Target, a DUF6036 domain-containing protein from a candidate division KSB1 bacterium: MLKRYLALFRALNAARVKYLVIGGLAAIAYGIPRSTKDADIAVLPSEKTYTKLLKVFKALRLGTAYLTDPEKMMKSKITIFDDYIRVDVLSEAPGLDFQRCWENRNVLKIDGVRINFVSLDDLIHLKRAAGRQGDLADAEILKKIRDGAV

Starting minibinder: MKIIVKLHPTAMGASDKVLDFKKELARYYLKPDEVTMFLTKKGGYYIARIEDEKGEVLLWIYLKEEAANNPLIF

Predicted starting complex, target first:
Amino acid sequence: MLKRYLALFRALNAARVKYLVIGGLAAIAYGIPRSTKDADIAVLPSEKTYTKLLKVFKALRLGTAYLTDPEKMMKSKITIFDDYIRVDVLSEAPGLDFQRCWENRNVLKIDGVRINFVSLDDLIHLKRAAGRQGDLADAEILKKIRDGAV
Amino acid sequence: MKIIVKLHPTAMGASDKVLDFKKELARYYLKPDEVTMFLTKKGGYYIARIEDEKGEVLLWIYLKEEAANNPLIF
Repeated sequence: MLKRYLALFRALNAARVKYLVIGGLAAIAYGIPRSTKDADIAVLPSEKTYTKLLKVFKALRLGTAYLTDPEKMMKSKITIFDDYIRVDVLSEAPGLDFQRCWENRNVLKIDGVRINFVSLDDLIHLKRAAGRQGDLADAEILKKIRDGAV
Repeated sequence: MKIIVKLHPTAMGASDKVLDFKKELARYYLKPDEVTMFLTKKGGYYIARIEDEKGEVLLWIYLKEEAANNPLIF
């Protein structure tokens, strides 16, 4: 599960891409007991960032990366690369302030790989801003984990 | 949701394979009746562009055809 994405995160780090793991992988990292088949990463949209990102994806042999370019990604809020792994790249999400989340990020080392996660507080905020019943349920579980009740 | 091109089951290799576009839209808070999808096949890949009513791009999906666990659903 998370092991499938270690090569991705190692390559993103080597290319100095500023990314924040959000969504399902972040929830799992903080203790929500479920699985996910995708990685959701938030980035600050820029031609430089998307150029680096696509170079990483091509080096990882994600053929879907050849179907787009930084200009197309700049003109969209979300780009999904559904390949042998799935990576969802978000420039926008409800409640997301990238720079503030980046400054508060939680860097966890998993099997020797540093991974940039949004903080637990920021993940709770993102879940509450998203506002669907499942997101609100996740936010309550994460709050209990933060507060030591579980 | 408006779909400009609908994939034929034989183009997917098996009649039971369906891409779940409604699930993808819901995942990202998009309402099906407020968007138009343009679907194109390019080699072993599918490209979906989802636009709002003003023609602005909300979402790109780049899908490898061999991802059998991601069926097409309309």

All structures and outcomes were computed rather than measured, with each mutation's effect inferred from a prediction of the complex.

## Mutant 1: K64A

K64A made no appreciable predicted difference against the starting design, which remained the reference. In the binder's fourth strand, K64 formed a backbone hydrogen bond with target D82 and rested against target D83. Alanine kept both contacts, suggesting that the long, charged side chain was dispensable.

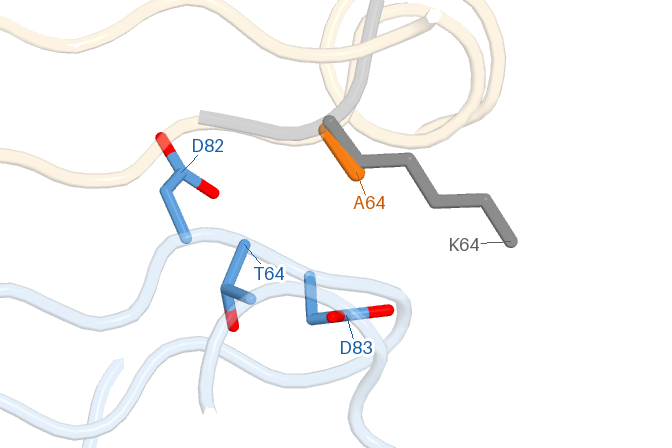
K64A beside target T64, D82 and D83, with the old side chain in gray, the new one in orange and target residues in blue. Each close-up shows one of several predicted models, with close polar atoms joined by dashes; the text goes by what most predictions agree on, which may be fewer bonds.

## Mutant 2: Y62W

Y62W caused a large predicted loss. This fourth-strand tyrosine lay against target T64, L67, T68, T79 and F81, hydrogen-bonded to T68, and paired its backbone with target I80 and D82. With tryptophan, the binder could not be placed confidently. The larger ring may have been a poor fit for a site that accommodated tyrosine's ring and hydroxyl.

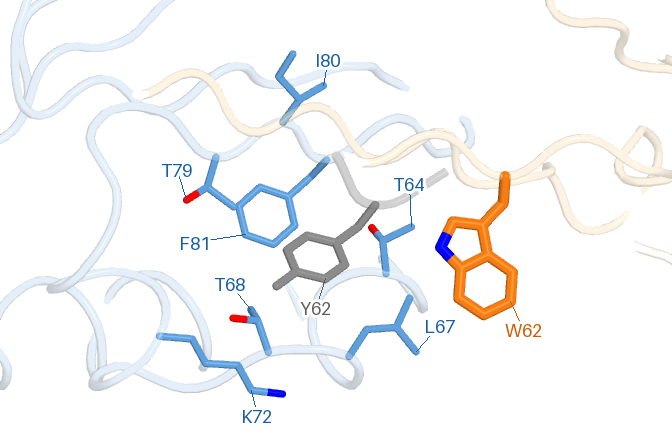
Y62W laid onto the reference pose, near target T64, L67, T68, T79 and F81.

## Mutant 3: Y62S

A smaller residue at the same position, Y62S, gave a predicted loss. No reliable pose emerged. Serine has a hydroxyl but lacks tyrosine's reach and packing surface, so the two substitutions together suggested a need for a ring of a particular size and shape.

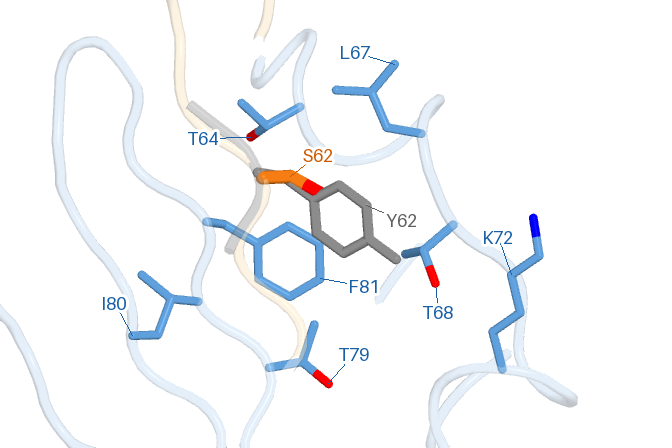
Y62S among target residues including T64, L67, T68 and F81.

## Mutant 4: Y45D

With Y45D, the predicted loss was large. Y45, in the binder's third strand, had covered target G63, T64 and L67, and the mutant had no dependable placement. Aspartate probably offered too little surface to this uncharged helical patch, while bringing a charge that is costly to bury.

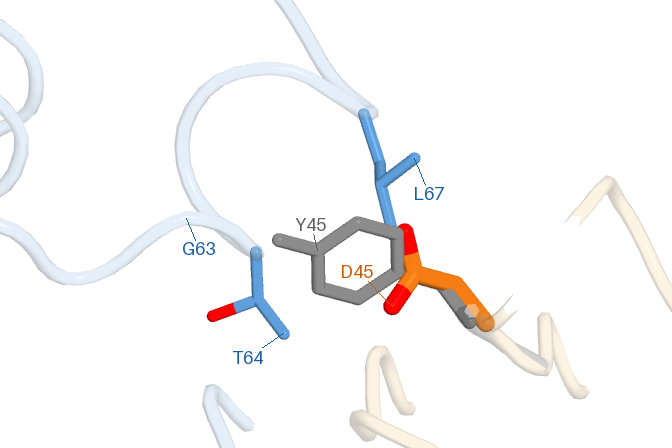
Y45D facing target G63, T64 and L67.

## Mutant 5: Y45K and I47F

Combining Y45K with I47F produced a large predicted loss. Both original third-strand residues touched target L67, but the new complex was too uncertain for its contacts to be read. Either the lysine's charge or the phenylalanine's bulk could have disrupted that packing, and their effects could not be separated.

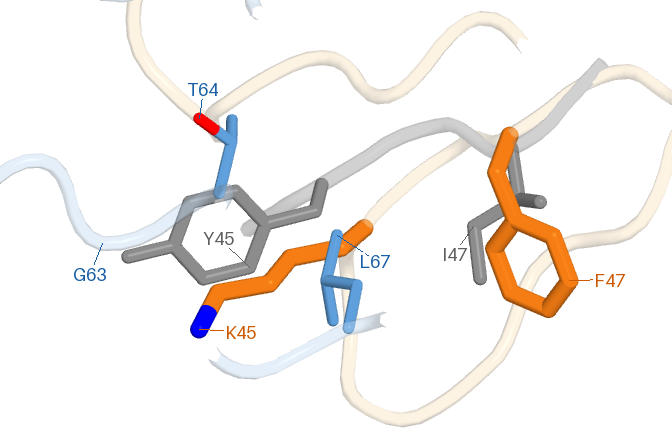
Y45K and I47F alongside target G63, T64 and L67.

## Mutant 6: Y28F and A67I

Y28F and A67I together led to a predicted loss. In the binder's first helix, phenylalanine preserved the packing of Y28 against target I78, I80, D88 and L90, but lacked the hydroxyl that had bonded to target D40 and D88. Binder L58 also lost a hydrogen bond to target S76. Position 67, in the binder's second helix, had no steady contact before or after. The missing hydroxyl was a plausible cause, although it was not tested alone.

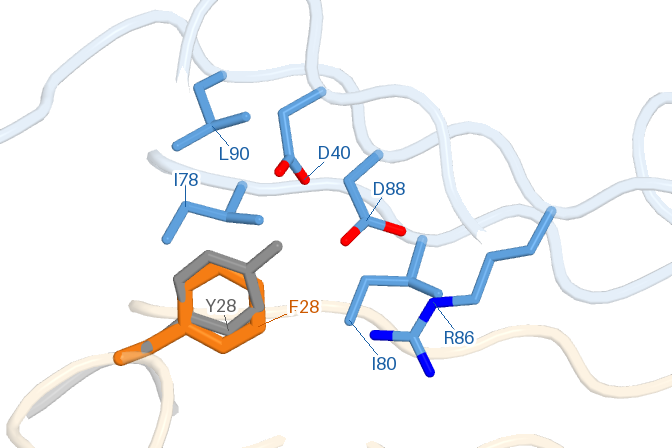
Y28F surrounded by target D40, I78, I80, R86, D88 and L90.

## Mutant 7: L58D

L58D registered as a predicted loss. This fourth-strand leucine had used its backbone to hydrogen-bond with target S76 and K77, and aspartate left the pose uncertain. Backbone contacts alone did not explain a side-chain preference, but aspartate is a poor strand former and may have unsettled the pairing.

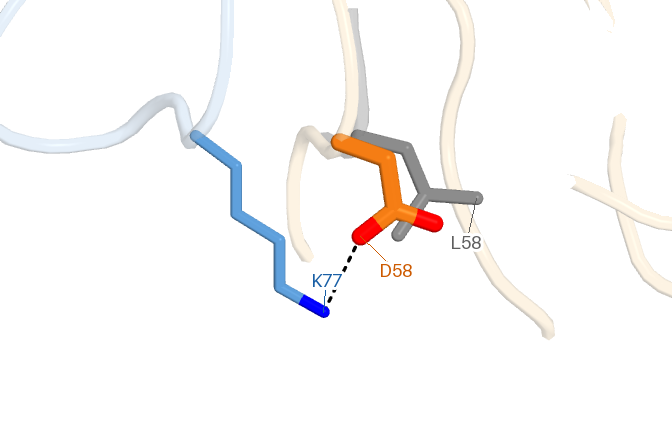
L58D next to target K77.

## Mutant 8: R27A and Y45F

For R27A with Y45F, the result was a predicted loss. Alanine removed the salt bridges from first-helix R27 to target D38, D40 and D88, along with its close approach to the like-charged target R86. Binder F45 kept the tyrosine's contacts with target G63, T64 and L67. The lost salt bridges were thus the likelier explanation, though neither mutation was isolated.

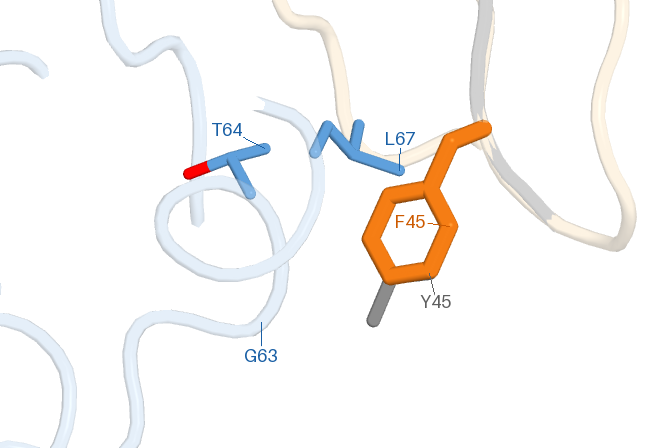
Y45F against target G63, T64 and L67.

## Mutant 9: L63E and K64G

L63E and K64G, neighbors in the fourth strand, left the prediction essentially unchanged and were not kept. Glutamate still touched target D82, now with like charges close together. Glycine retained the backbone bond to D82 but gave up contact with target D83, while binder E24 gained contact with target I80. The side chains at this end of the strand appeared to matter little.

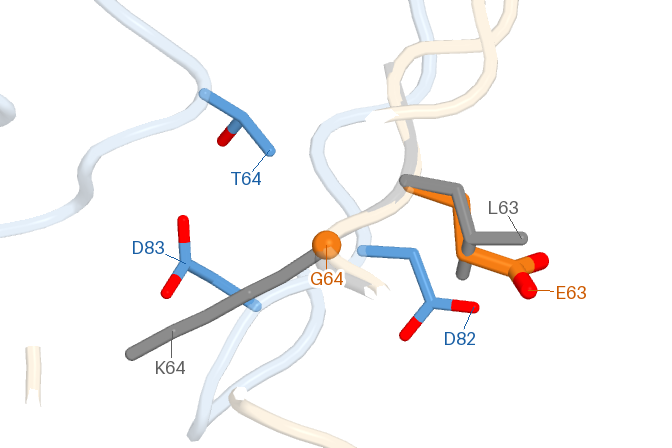
L63E and K64G near target T64, D82 and D83.

## Mutant 10: V57L

V57L brought a predicted loss. The valine, in the loop before the binder's fourth strand, had only grazed target K75, S76 and K77, yet leucine left no trustworthy pose. Such light contacts did not account for the result.

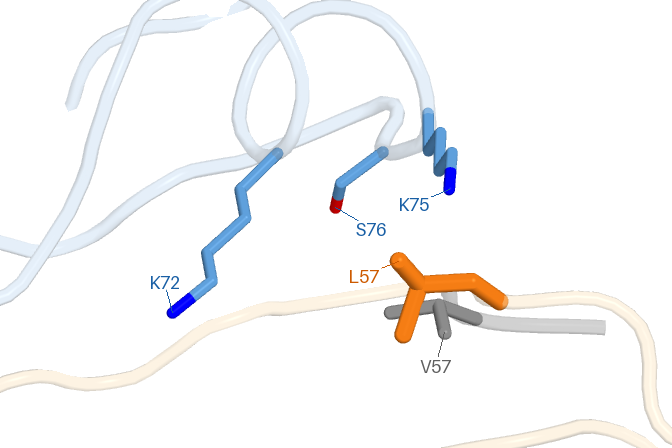
V57L with target K72, S76 and K75 nearby.

## Mutant 11: W60I and A67N

W60I and A67N together produced a large predicted gain, and this mutant became the reference. In the fourth strand, isoleucine kept the backbone pairing with target I78 and I80, while its packing moved from target T79 to S76. In the second helix, where alanine had made no steady contact, N67 hydrogen-bonded to the backbones of target D82 and D83 and to the D82 side chain.

These changes apparently outweighed the loss of binder L58's bonds to target S76 and K77. Both isoleucine's preference for strands and asparagine's new bonds could have contributed, so neither could be given sole credit.

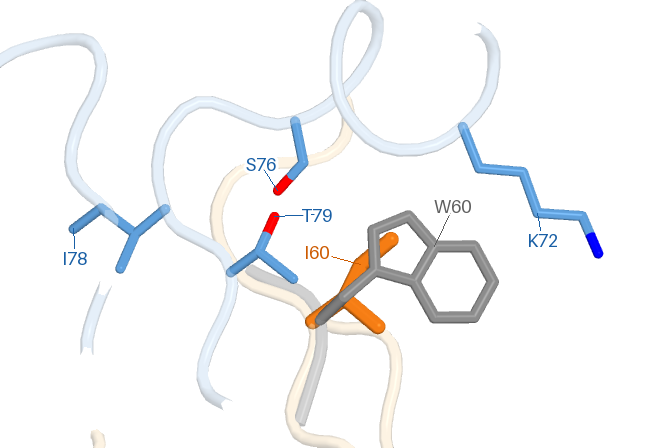
W60I beside target K72, S76, I78 and T79.

## Mutant 12: R27E and N67S

Adding R27E and N67S to the new reference gave a predicted loss. Binder E27 gained a salt bridge to target R86 and kept a backbone bond to target R132, but faced like charges at target D38, D40 and D88, the arginine's former partners. Binder S67 scarcely reached target D82 and D83, and binder K64 lost a salt bridge to D83. Repulsion and the missing asparagine bonds were both credible causes.

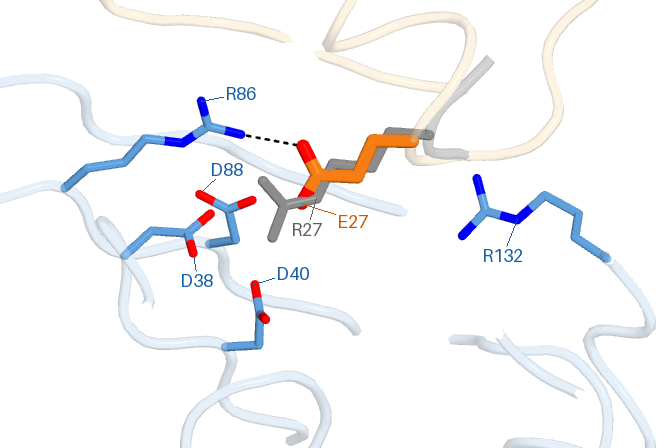
R27E amid target D38, D40, R86, D88 and R132.

## Mutant 13: Y45S and N67Q

The pair Y45S and N67Q yielded a predicted loss. Binder S45 still touched target L67 but no longer covered target G63 or T64. Binder Q67 only brushed target D82 and D83, despite carrying the same amide group as asparagine. Its extra length may have put that group out of position, though the reduced packing at position 45 could also have been responsible.

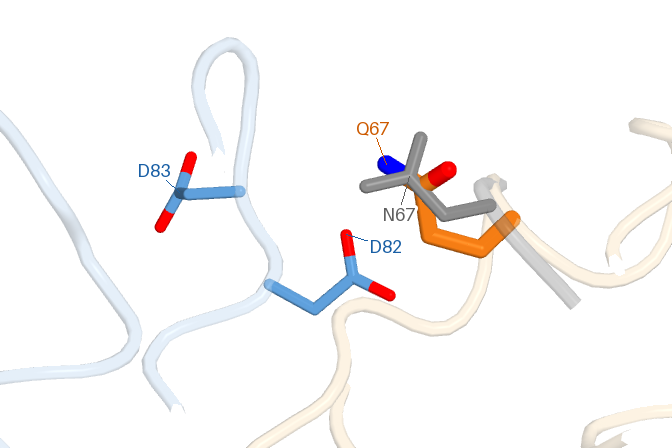
N67Q opposite target D82 and D83.

## Mutant 14: L59F and Y62H

L59F with Y62H, both in the fourth strand, resulted in a predicted loss. F59 met target I78 and I80 as leucine had. H62 kept the backbone pairing and added a bond to the backbone of target I80, but lost the hydrogen bond to target T68 and the packing against target T79 and F81. Binder L58 regained its bonds to target S76 and K77, evidently without making up the difference. This fitted a preference for tyrosine at position 62, although L59F could have contributed.

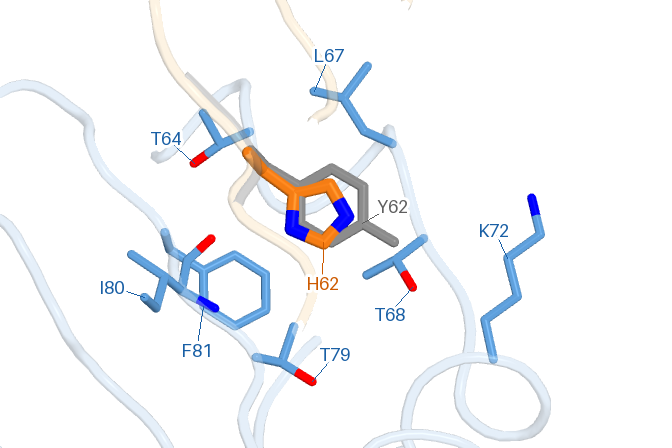
Y62H near target T64, L67, T68, T79, I80 and F81.

## Mutant 15: K42E

K42E was predicted to be about neutral and was not carried forward. Lysine and glutamate alike made only glancing contact with target L67 from the binder's second strand, so charge seemed unimportant at this edge of the interface.

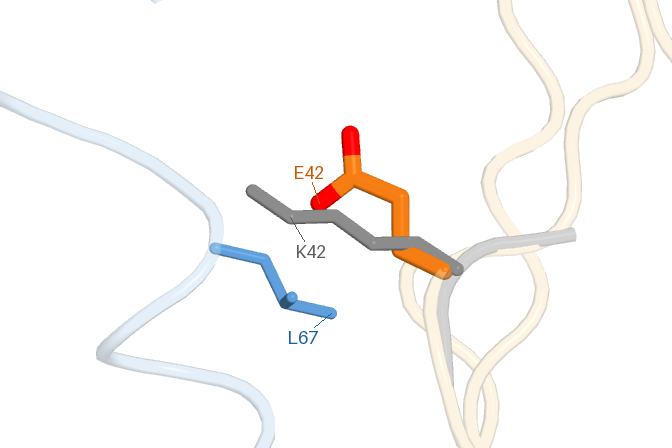
K42E next to target L67.

## Mutant 16: K22L

K22L gave a large predicted gain and joined W60I and A67N in the reference. Neither lysine nor leucine at this first-helix position contacted the target steadily, but the pose shifted. Binder F21 came to rest on target D82, binder L25 met target I80, and binder Y28 gained a backbone hydrogen bond to target R132. Binder Y29 now held the bonds to target D40 and D88 that Y28 had made in the starting design.

Salt bridges from binder E24 to target R86 and from binder R27 to target D38 disappeared, as did the like-charge approach of R27 to R86. The benefit appeared indirect: leucine may have changed how the helix settled against the rest of the binder, and hence what it presented to the target.

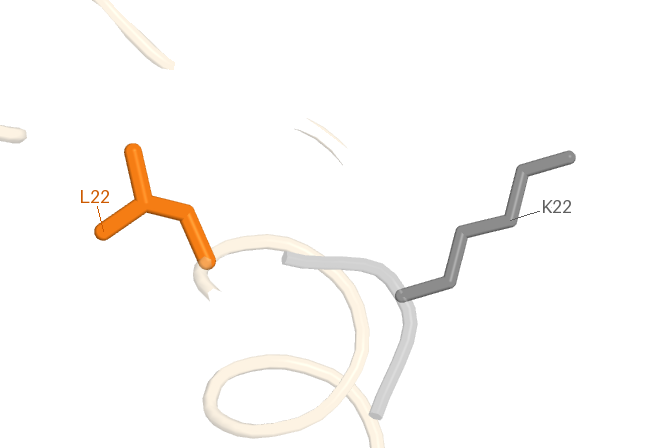
K22L with the old binder laid onto the new pose and no target residue close enough to draw.

## Mutant 17: F21R and L59M

With F21R and L59M, the prediction stayed about level, and the reference was retained. In the first helix, R21 replaced phenylalanine's packing against target D82 with a salt bridge, but also approached target R86, so attraction and repulsion may have offset each other. Binder M59 preserved contact with target I78 and I80, and binder I60 gained a backbone bond to target S76.

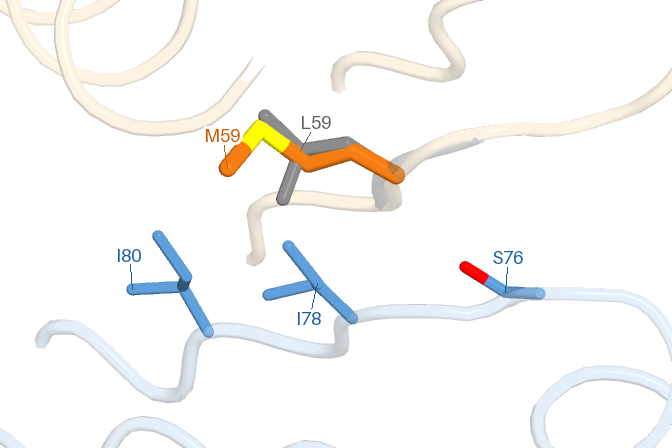
L59M alongside target S76, I78 and I80.

## The final design

The best design was mutant 16, which carried K22L, W60I and A67N and showed a large predicted gain over the start, with a confidently modelled interface.

Final sequence: MKIIVKLHPTAMGASDKVLDFLKELARYYLKPDEVTMFLTKKGGYYIARIEDEKGEVLLIIYLKEENANNPLIF

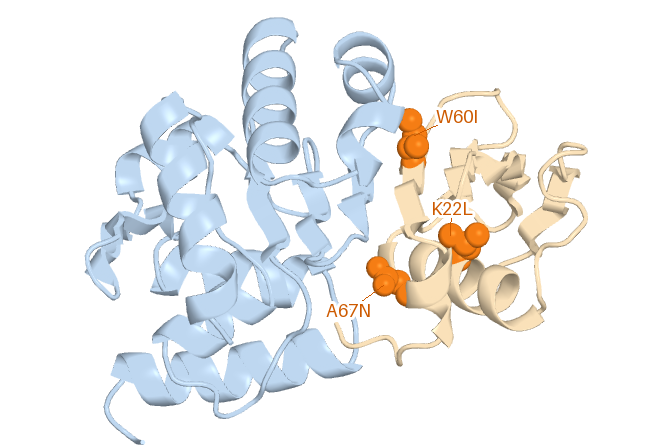
The whole final complex, with the target in pale blue, the binder in pale orange and side chains that differ from the start as orange spheres.

## What the predictions favored

The predictions favored a binder strand, residues 58 to 64, paired backbone to backbone with target I78, I80 and D82. Tyrosine suited binder position 62, providing broad packing and a hydrogen bond to target T68. Beside it, an aromatic ring at binder 45 and isoleucine at 47 covered the target helix around L67. Isoleucine at binder 60 and asparagine at 67 were favored as a pair, with the short amide reaching target D82 and D83.

In the binder's first helix, leucine at 22 favored a pose with hydrophobic L25 on target I80, Y28 on target R132, and Y29 bonded to target D40 and D88. Arginine at binder 27 appeared useful in the earlier pose, but was not a steady contact in the final one. Binder positions 21, 42, 59, 63 and 64 each tolerated a substitution.

The predictions argued against tryptophan or serine at binder 62, aspartate at 45 or 58, and leucine at 57. With less certainty, because the mutations came in pairs, they also disfavored histidine at 62, lysine or serine at 45, serine or glutamine in place of N67, and removing a hydroxyl or positive charge that faced the target's acidic cluster around D40 and D88.